A tyrosine in a surface loop, next to a proline and close to a helix bearing both oily and charged side chains, marked the binding site on the target, a phosphotyrosine protein phosphatase I domain-containing protein from Cetobacterium. All structures and binding outcomes described here came from computation, and none was measured.

Target sequence, possibly one domain of the protein: MKTIAFVCRGNSFKSIICERFAKELTNDFIIVSAGTNPAEKVNDDGAKIMKAKSLSMSNYKPHSLDELPQNIDYLVKMGCAVECPFVPAKETIDFDMDKYPANTFEEKELIVNLLEKKVKEFIKSITK

Starting binder, a 90-residue minibinder: SMAARRARRLAELFDEALAATLRGIAAGDTPRVAKARAFKKLRRQTVDLYRAQGLPVDDALEAYLALIGRIRKILRELGLSDPPDDPNND

The two are predicted to dock like this:
């Protein structure tokens, strides 16, 4: 069973929400997320947005990179600012999210919708 | 091409929104208020542009989000920013 790891800086919004969407879409992968500098909890606005989509984040918390499994088949980064020097992976994919601001609730809503689209496309591309 | 015309129009919308934001601030609006007004108009214009070309609203909203990101970056470089981005948003 192949492993997908979603990584950003805080693992409180972008990467952890990607993990949640991916787990909803498939049971064929080990799906995890982590941050280079993890926050203490899931972003409150992100959790509200996901709850409105019936995708609860209540059992999710940020993790550091050293909590990732040893064998990563797909490493998915949330932008070029994320560095994963200790995460060997067979393939690395960049969702290029750094250009999108997350200052307001509306911006976070737009980001969550974009992440859902990107995760769906990614899962489709690696499954037949 | 439609793609080339769309890119030129997006550049014009970007310039108009940035200029409107800066004018609002110069006239005494807070950066938050000036941005809110200009961004609401920019969103509508971007959606209208994409719909006129038969493109999905989701693609328009992605383009809009990128445009406001660029405006926010310029405003930060000019010292006209909102409070810093929440690091927990990553």
């Amino acid at each position: 069973m192949k492993t997908i790891a979603f990584v950003c800086r805080g693992n409180s919004f972008k990467s952890i929400i990607c993990e949640r969407f991916a787990k909803e879409l498939t049971n064929d992968f080990i799906i995890v997320s982590a941050g280079t500098n993890p926050a203490e909890k899931v972003n409150d606005d992100g959790a509200k947005i996901m709850k409105a989509k019936s995708l609860s984040m209540s059992n999710y918390k940020p993790h550091s990179l050293d909590e990732l499994p040893q064998n990563i088949d797909y490493l998915v980064k949330m932008g070029c600012a994320v560095e994963c020097p200790f995460v060997p992976a067979k393939e690395t994919i960049d969702f290029d999210m750094d250009k999108y601001p997350a200052n307001t609730f509306e911006e976070k809503e737009l980001i969550v919708n974009l992440l859902e689209k990107k995760v769906k496309e990614f899962i489709k591309s690696i499954t037949k | 091409s439609m793609a080339a015309r769309r890119a030129r129009r997006l550049a014009e919308l970007f310039d108009e929104a940035l200029a409107a934001t800066l004018r609002g601030i110069a006239a005494g609006d807070t950066p938050r208020v000036a941005k809110a007004r200009a961004f609401k108009k920019l969103r509508r214009q971007t959606v209208d542009l994409y719909r006129a070309q038969g493109l999905p609203v989701d693609d328009a909203l992605e383009a809009y989000l990128a445009l406001i990101g660029r405006i926010r970056k310029i405003l930060r470089e000019l010292g006209l920013s909102d409070p810093p981005d929440d690091p927990n948003n990553d």

The binder's third helix lay across target residues Y100, P101, E107 and L110, and its tail reached toward the target loop around R9. Each mutant was made from the best design so far, the incumbent, and compared with it. Changed residues always belonged to the binder.

The first mutant combined L65→Y and D85→L. L65, in the third helix, had packed against target Y100, P101, E107 and L110, while D85, in the tail, hydrogen-bonded to target N103. Predicted affinity fell sharply, and no reliable bound structure emerged. Tyrosine may have been too bulky for the leucine's space, and leucine at 85 could not form a side-chain hydrogen bond.

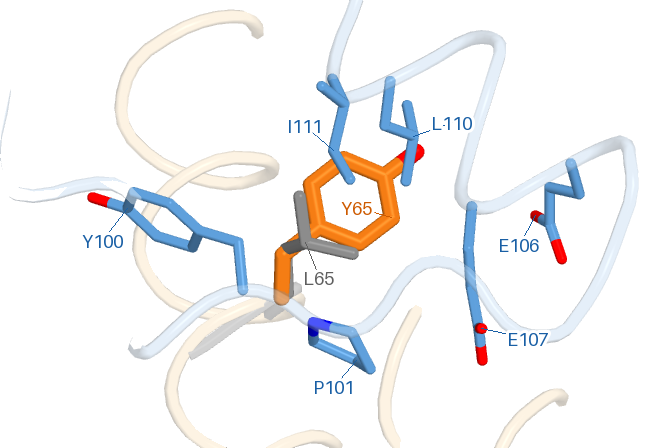
L65→Y overlaid on the earlier pose near target Y100, P101, E107 and L110, with the old side chain gray, the new one orange and target residues blue. In every panel, a dashed line is a polar contact in that particular model; the text counts only contacts that most of the models share.

K73→E and P84→D altered third-helix and tail residues that had no stable contact with the target. The calculation favored this mutant, which became the incumbent. Neither new residue made a steady contact, but the backbone of binder D86 gained a hydrogen bond to target N103, and binder D90 lost its salt bridge to target K14. Removing the proline may have let the tail settle differently, although the contacts did not clearly explain the result.

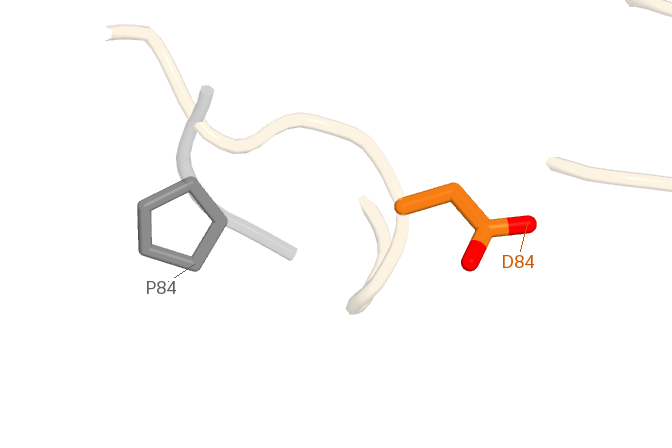
P84→D with the old binder overlaid on the new pose and no target residue near enough to draw.

R43→Y and D59→Q replaced charged residues in the second and third helices, which had formed salt bridges with target E106 and K117, respectively. The result was a large predicted loss, with no dependable placement of the binder. Neutral side chains could not preserve these charge pairs, a likely cause.

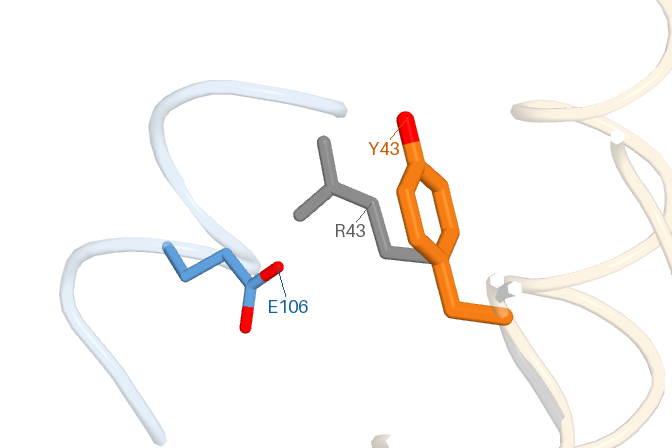
R43→Y overlaid on the earlier pose beside target E106.

Next came E62→D and D85→S. E62, in the third helix, had hydrogen-bonded to target Y100 and packed against Y100 and L114; D85 by then only grazed target N103. This pair was strongly disfavored by the calculation, and the binding mode became uncertain. Aspartate retained the charge but was a carbon shorter, perhaps too short to reach Y100, though the serine could also have contributed.

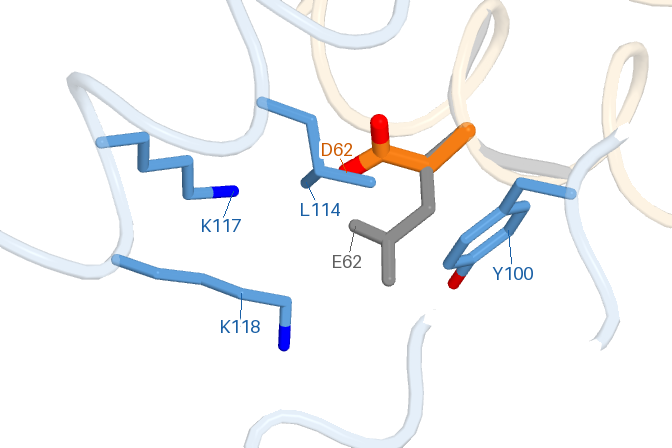
E62→D overlaid on the earlier pose near target Y100, L114, K117 and K118.

D85→G and D90→E both lay in the tail. D85 had brushed target N103, and the terminal D90 had packed against target C8 and hydrogen-bonded to the backbone of F13 and K14. Predicted affinity fell. G85 had no steady contact, while E90 packed against target R9 and bonded to the backbone at R9 and from N11 to F13. It also came close to target D98, so repulsion between the acids, or a floppier tail, may have been responsible.

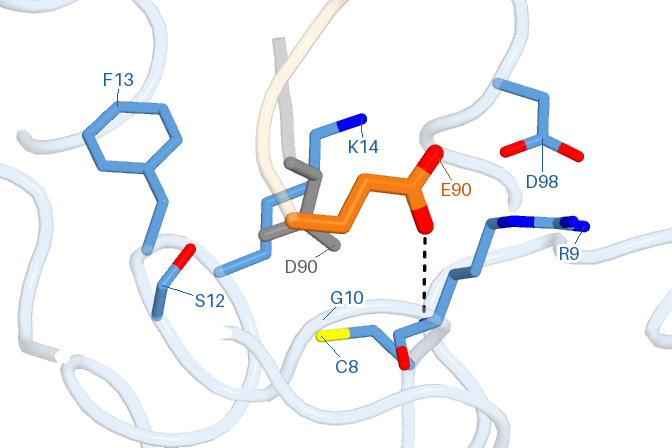
D90→E among target C8, R9, S12, F13, K14 and D98.

A66→V changed a third-helix residue resting on target Y100, and N89→I a tail residue in faint contact with target F13. Predicted affinity stayed about level, and the incumbent was retained. V66 still met Y100, while I89 packed against target F13, A102 and K108 and bonded to K14 through its backbone. The added packing may have been offset by the cost of ordering a flexible tail.

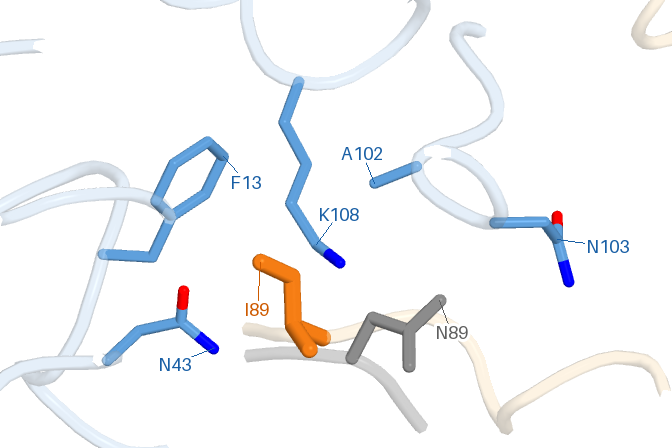
N89→I near target F13, A102 and K108.

R43→I was paired with D85→E, altering the salt-bridge partner of target E106 and the light contact with target N103. A large predicted loss followed, without a credible bound structure. Isoleucine, like tyrosine before it, could not pair with E106, which suggested a role for the positive charge, although neither mutant isolated it.

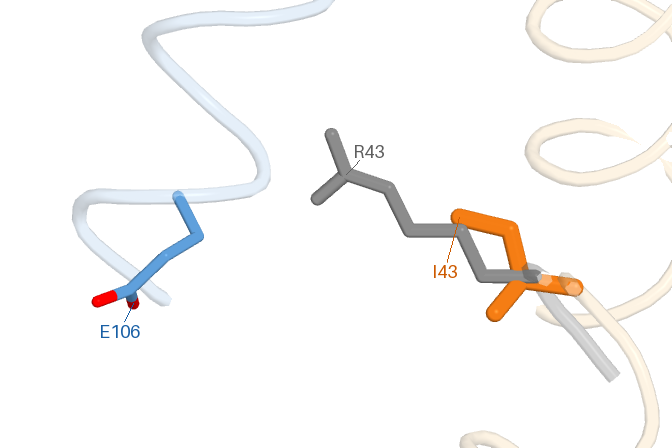
R43→I beside target E106.

L61→M and G69→F were both in the third helix, where L61 had packed against target L110 and G69 had skimmed target K99 and P101. The calculation strongly disfavored the mutant and could not place it reliably. Methionine was a mild substitution, so the likelier problem was a phenyl ring where the helix passed close to the target loop.

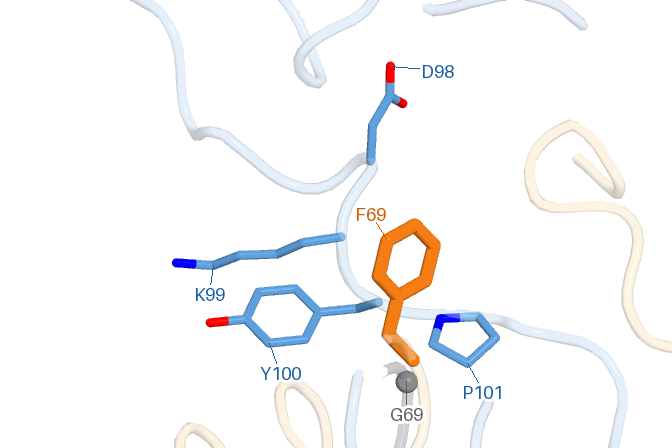
G69→F near target D98, K99, Y100 and P101.

E62→V and L65→R replaced the hydrogen-bond partner of target Y100 and the leucine nestled among target Y100, P101, E107, L110 and I111. Predicted affinity dropped steeply, leaving no well-defined complex. Valine could not accept the hydrogen bond, and arginine would have brought a charge into a largely nonpolar patch; either might have sufficed.

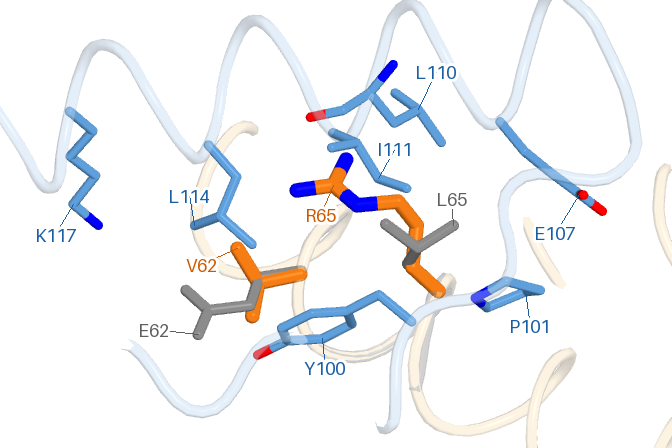
L65→R and E62→V overlaid on the earlier pose near target Y100, P101, L110, I111 and L114.

Another mutant carried L61→D and R72→Y, both in the third helix. L61 had leaned on target L110, and R72 had packed against target P101 and N103 and formed a salt bridge with E107. The pair gave a predicted gain and became the incumbent, retaining E73 and D84. D61 still touched L110, while Y72 packed against P101, N103 and E107 and hydrogen-bonded to E107. Binder R43 gained contact with L110, D85 with N103 and D90 with the target R9 backbone, while binder L65 lost contact with E107. The ring plausibly offered a broader packing surface while its hydroxyl satisfied the glutamate, but the two changes shared the credit.

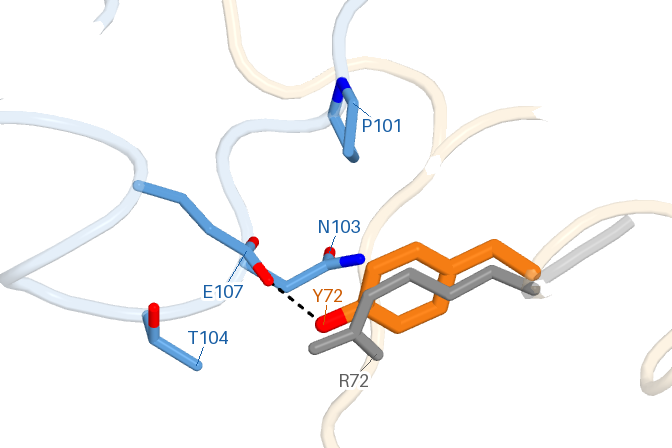
R72→Y near target P101, N103, T104 and E107.

F39→L changed a second-helix residue at the fringe of target E107, and E62→Q the glutamate that engaged target Y100 and L114. The calculation disfavored the combination. L39 had no steady target contact, Q62 kept the hydrogen bond and packing, and binder A66 lost contact with Y100. The glutamate's charge may have mattered near target K117 and K118, or F39 may have supported the binder's fold.

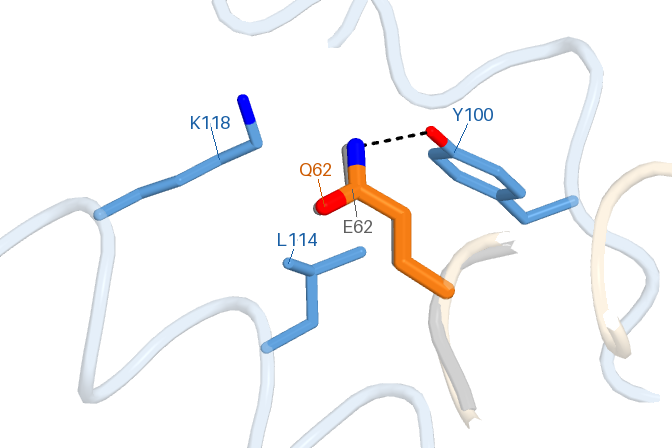
E62→Q near target Y100, L114 and K118.

Y72→R restored arginine where the ring had engaged target P101, N103 and E107, and D86→N changed a tail residue whose backbone bonded to target N103. Predicted affinity declined. R72 recovered its salt bridge and N86 kept the backbone bond, but binder D85 lost its packing on N103, and binder D90 shifted from target R9 toward S12 and F13. This was consistent with tyrosine suiting position 72 better, although the tail had changed too.

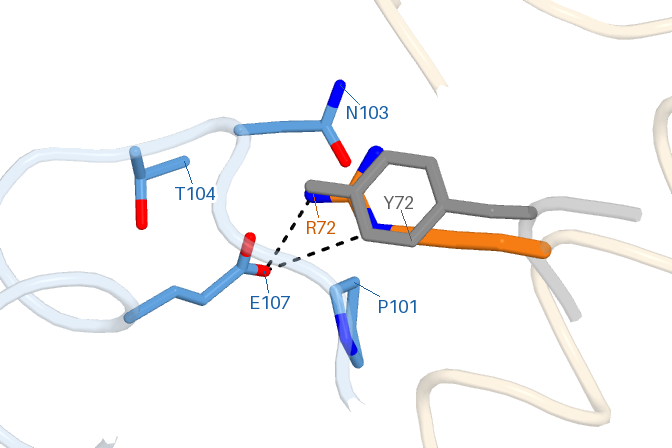
Y72→R near target P101, N103, T104 and E107.

D61→L restored leucine against target L110, while I68→V shortened a third-helix side chain that had packed against target P101 and E107. The outcome was a predicted loss. L61 still met L110, but V68 reached only P101. Binder R43 lost contact with L110, binder L65 picked up P101 and E107, and the D90 backbone gained a bond to target S12. Thinner packing at 68 was a plausible cause, inseparable here from the loss of the aspartate.

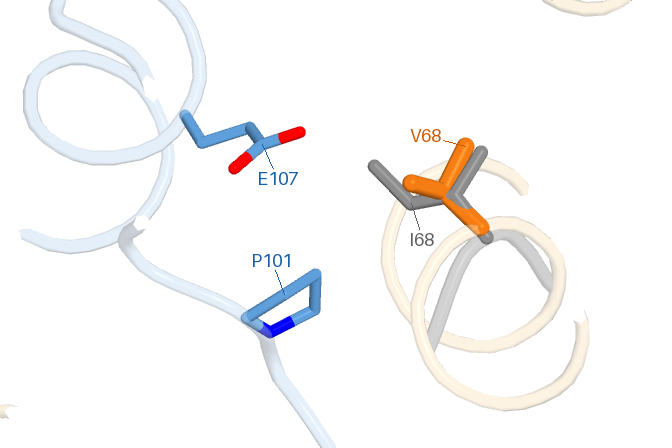
I68→V beside target P101 and E107.

I68→V was also combined with E62→L, so altering the contacts with target P101 and E107 and with Y100 and L114. This mutant was disfavored by the calculation. L62 kept the packing but lost the hydrogen bond to Y100, and V68 again fell short of E107, which binder L65 now touched. Nonpolar contact at 62 apparently did not replace the glutamate, though valine may have accounted for some or all of the decline.

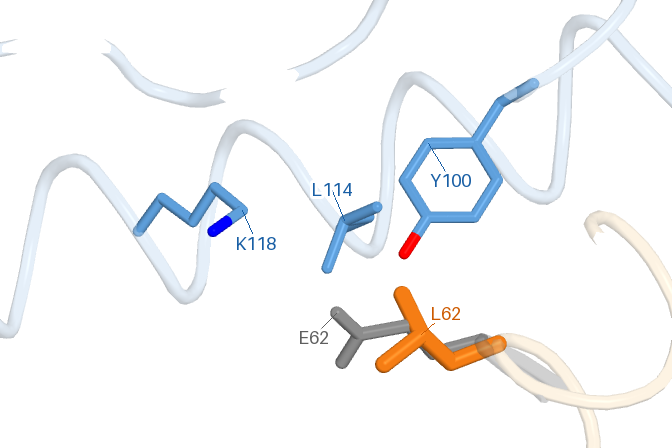
E62→L near target Y100, L114 and K118.

D61→Y and L65→Q changed the residue beside target L110 and the leucine packed against target Y100, L110 and I111. Predicted affinity fell sharply, and no trustworthy pose was found. A polar amide probably suited the oily patch poorly, and the ring at 61 may have added crowding.

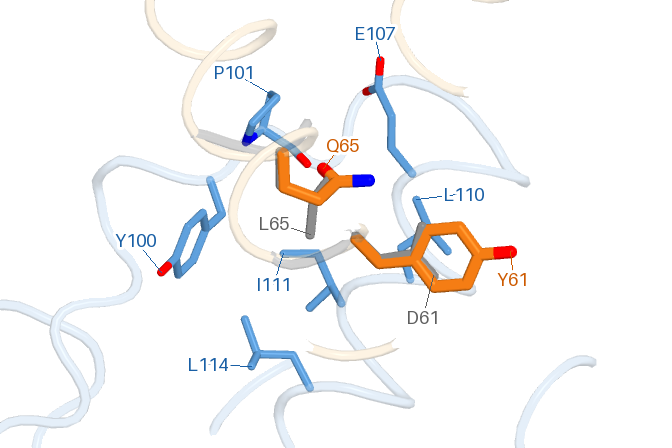
L65→Q and D61→Y overlaid on the earlier pose near target Y100, L110, I111 and L114.

I68→L exchanged the side chain on target P101 and E107 for its isomer, and P87→S replaced a tail residue that brushed target N103. The calculation showed no clear preference, so the incumbent stood. Both positions kept their contacts, binder L65 gained target E107, and binder D90 traded a backbone bond with target K14 for one with N11. Leucine seemingly supplied the reach that valine had lacked.

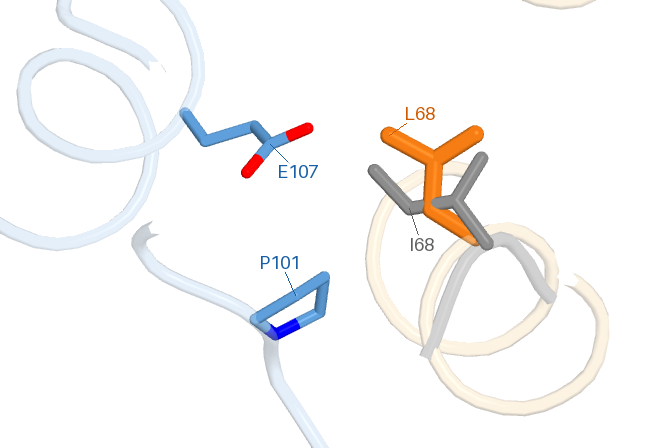
I68→L beside target P101 and E107.

D61→E and D86→E lengthened the acid against target L110 and the one whose backbone bonded to target N103. Predicted affinity was essentially unchanged, and neither change was kept. Both contacts persisted, although binder N89 and D90 lost hydrogen bonds to the backbone of target A102 and R9, respectively. These positions appeared to tolerate either acid.

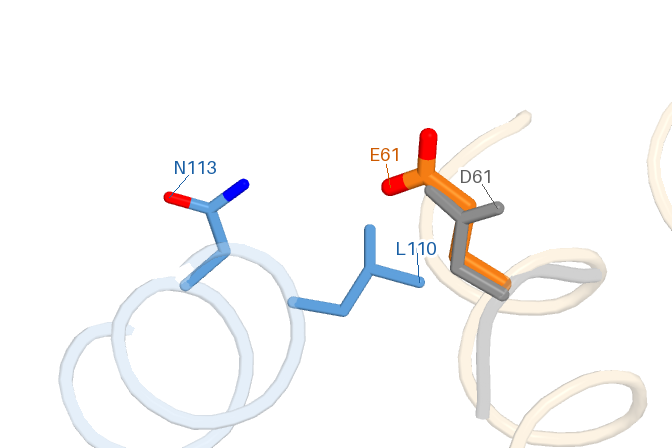
D61→E near target L110 and N113.

F39→E and E62→Y replaced the phenylalanine at the edge of target E107 and the glutamate on target Y100 and L114. A large predicted loss resulted, with the bound arrangement unresolved. An acid at 39 could have repelled E107 or weakened the fold, and tyrosine may have been too large at 62.

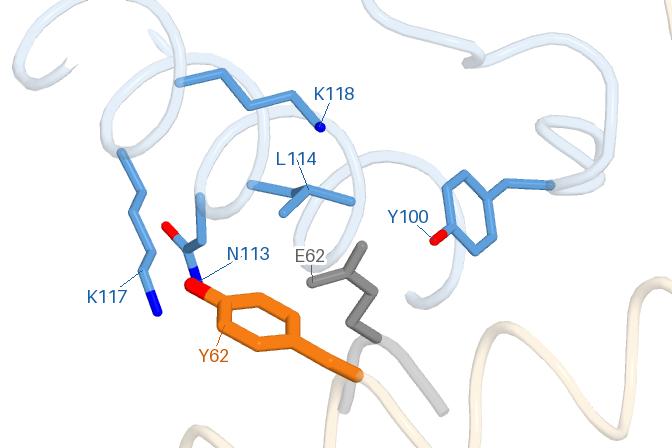
E62→Y overlaid on the earlier pose near target Y100, L114, K117 and K118.

The best design overall carried K73→E, P84→D, L61→D and R72→Y. The calculation favored it strongly over the start and gave it a confident interface.

Final binder: SMAARRARRLAELFDEALAATLRGIAAGDTPRVAKARAFKKLRRQTVDLYRAQGLPVDDADEAYLALIGRIYEILRELGLSDPDDDPNND

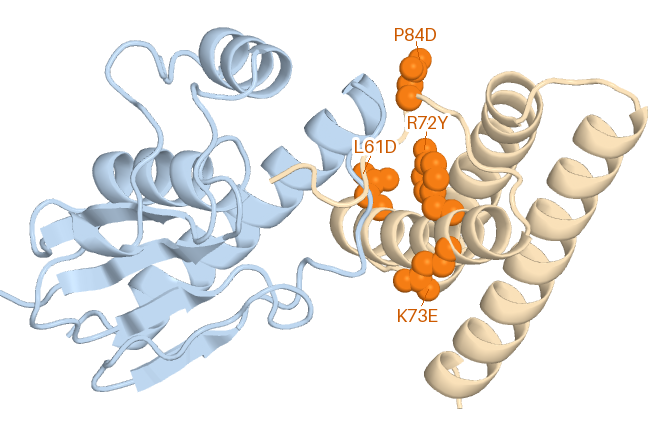
The final complex, with the target pale blue, the binder pale orange and side chains differing from the start as orange spheres.

Because changes came in pairs, preferences at single positions remained inferences. The predictions favored a third helix fitted closely to the target: leucine at 65 against Y100, L110 and I111, glutamate at 62 bonding to Y100, isoleucine or leucine at 68 on P101 and E107, and tyrosine at 72 packing there and bonding to E107. Either acid served at 61, and alanine or valine at 66. The favored design also kept binder R43 and D59 opposite target E106 and K117, with an acidic tail that placed D85 and the D86 backbone at target N103 and D90 in the target loop from R9 to K14. Features to avoid, according to the predictions, were aromatic or polar replacements at 65, bulk at 69, shortening at 68, loss of the salt bridges, and any of the tested replacements at 39, 62 or 85, all of which occurred only in disfavored mutants.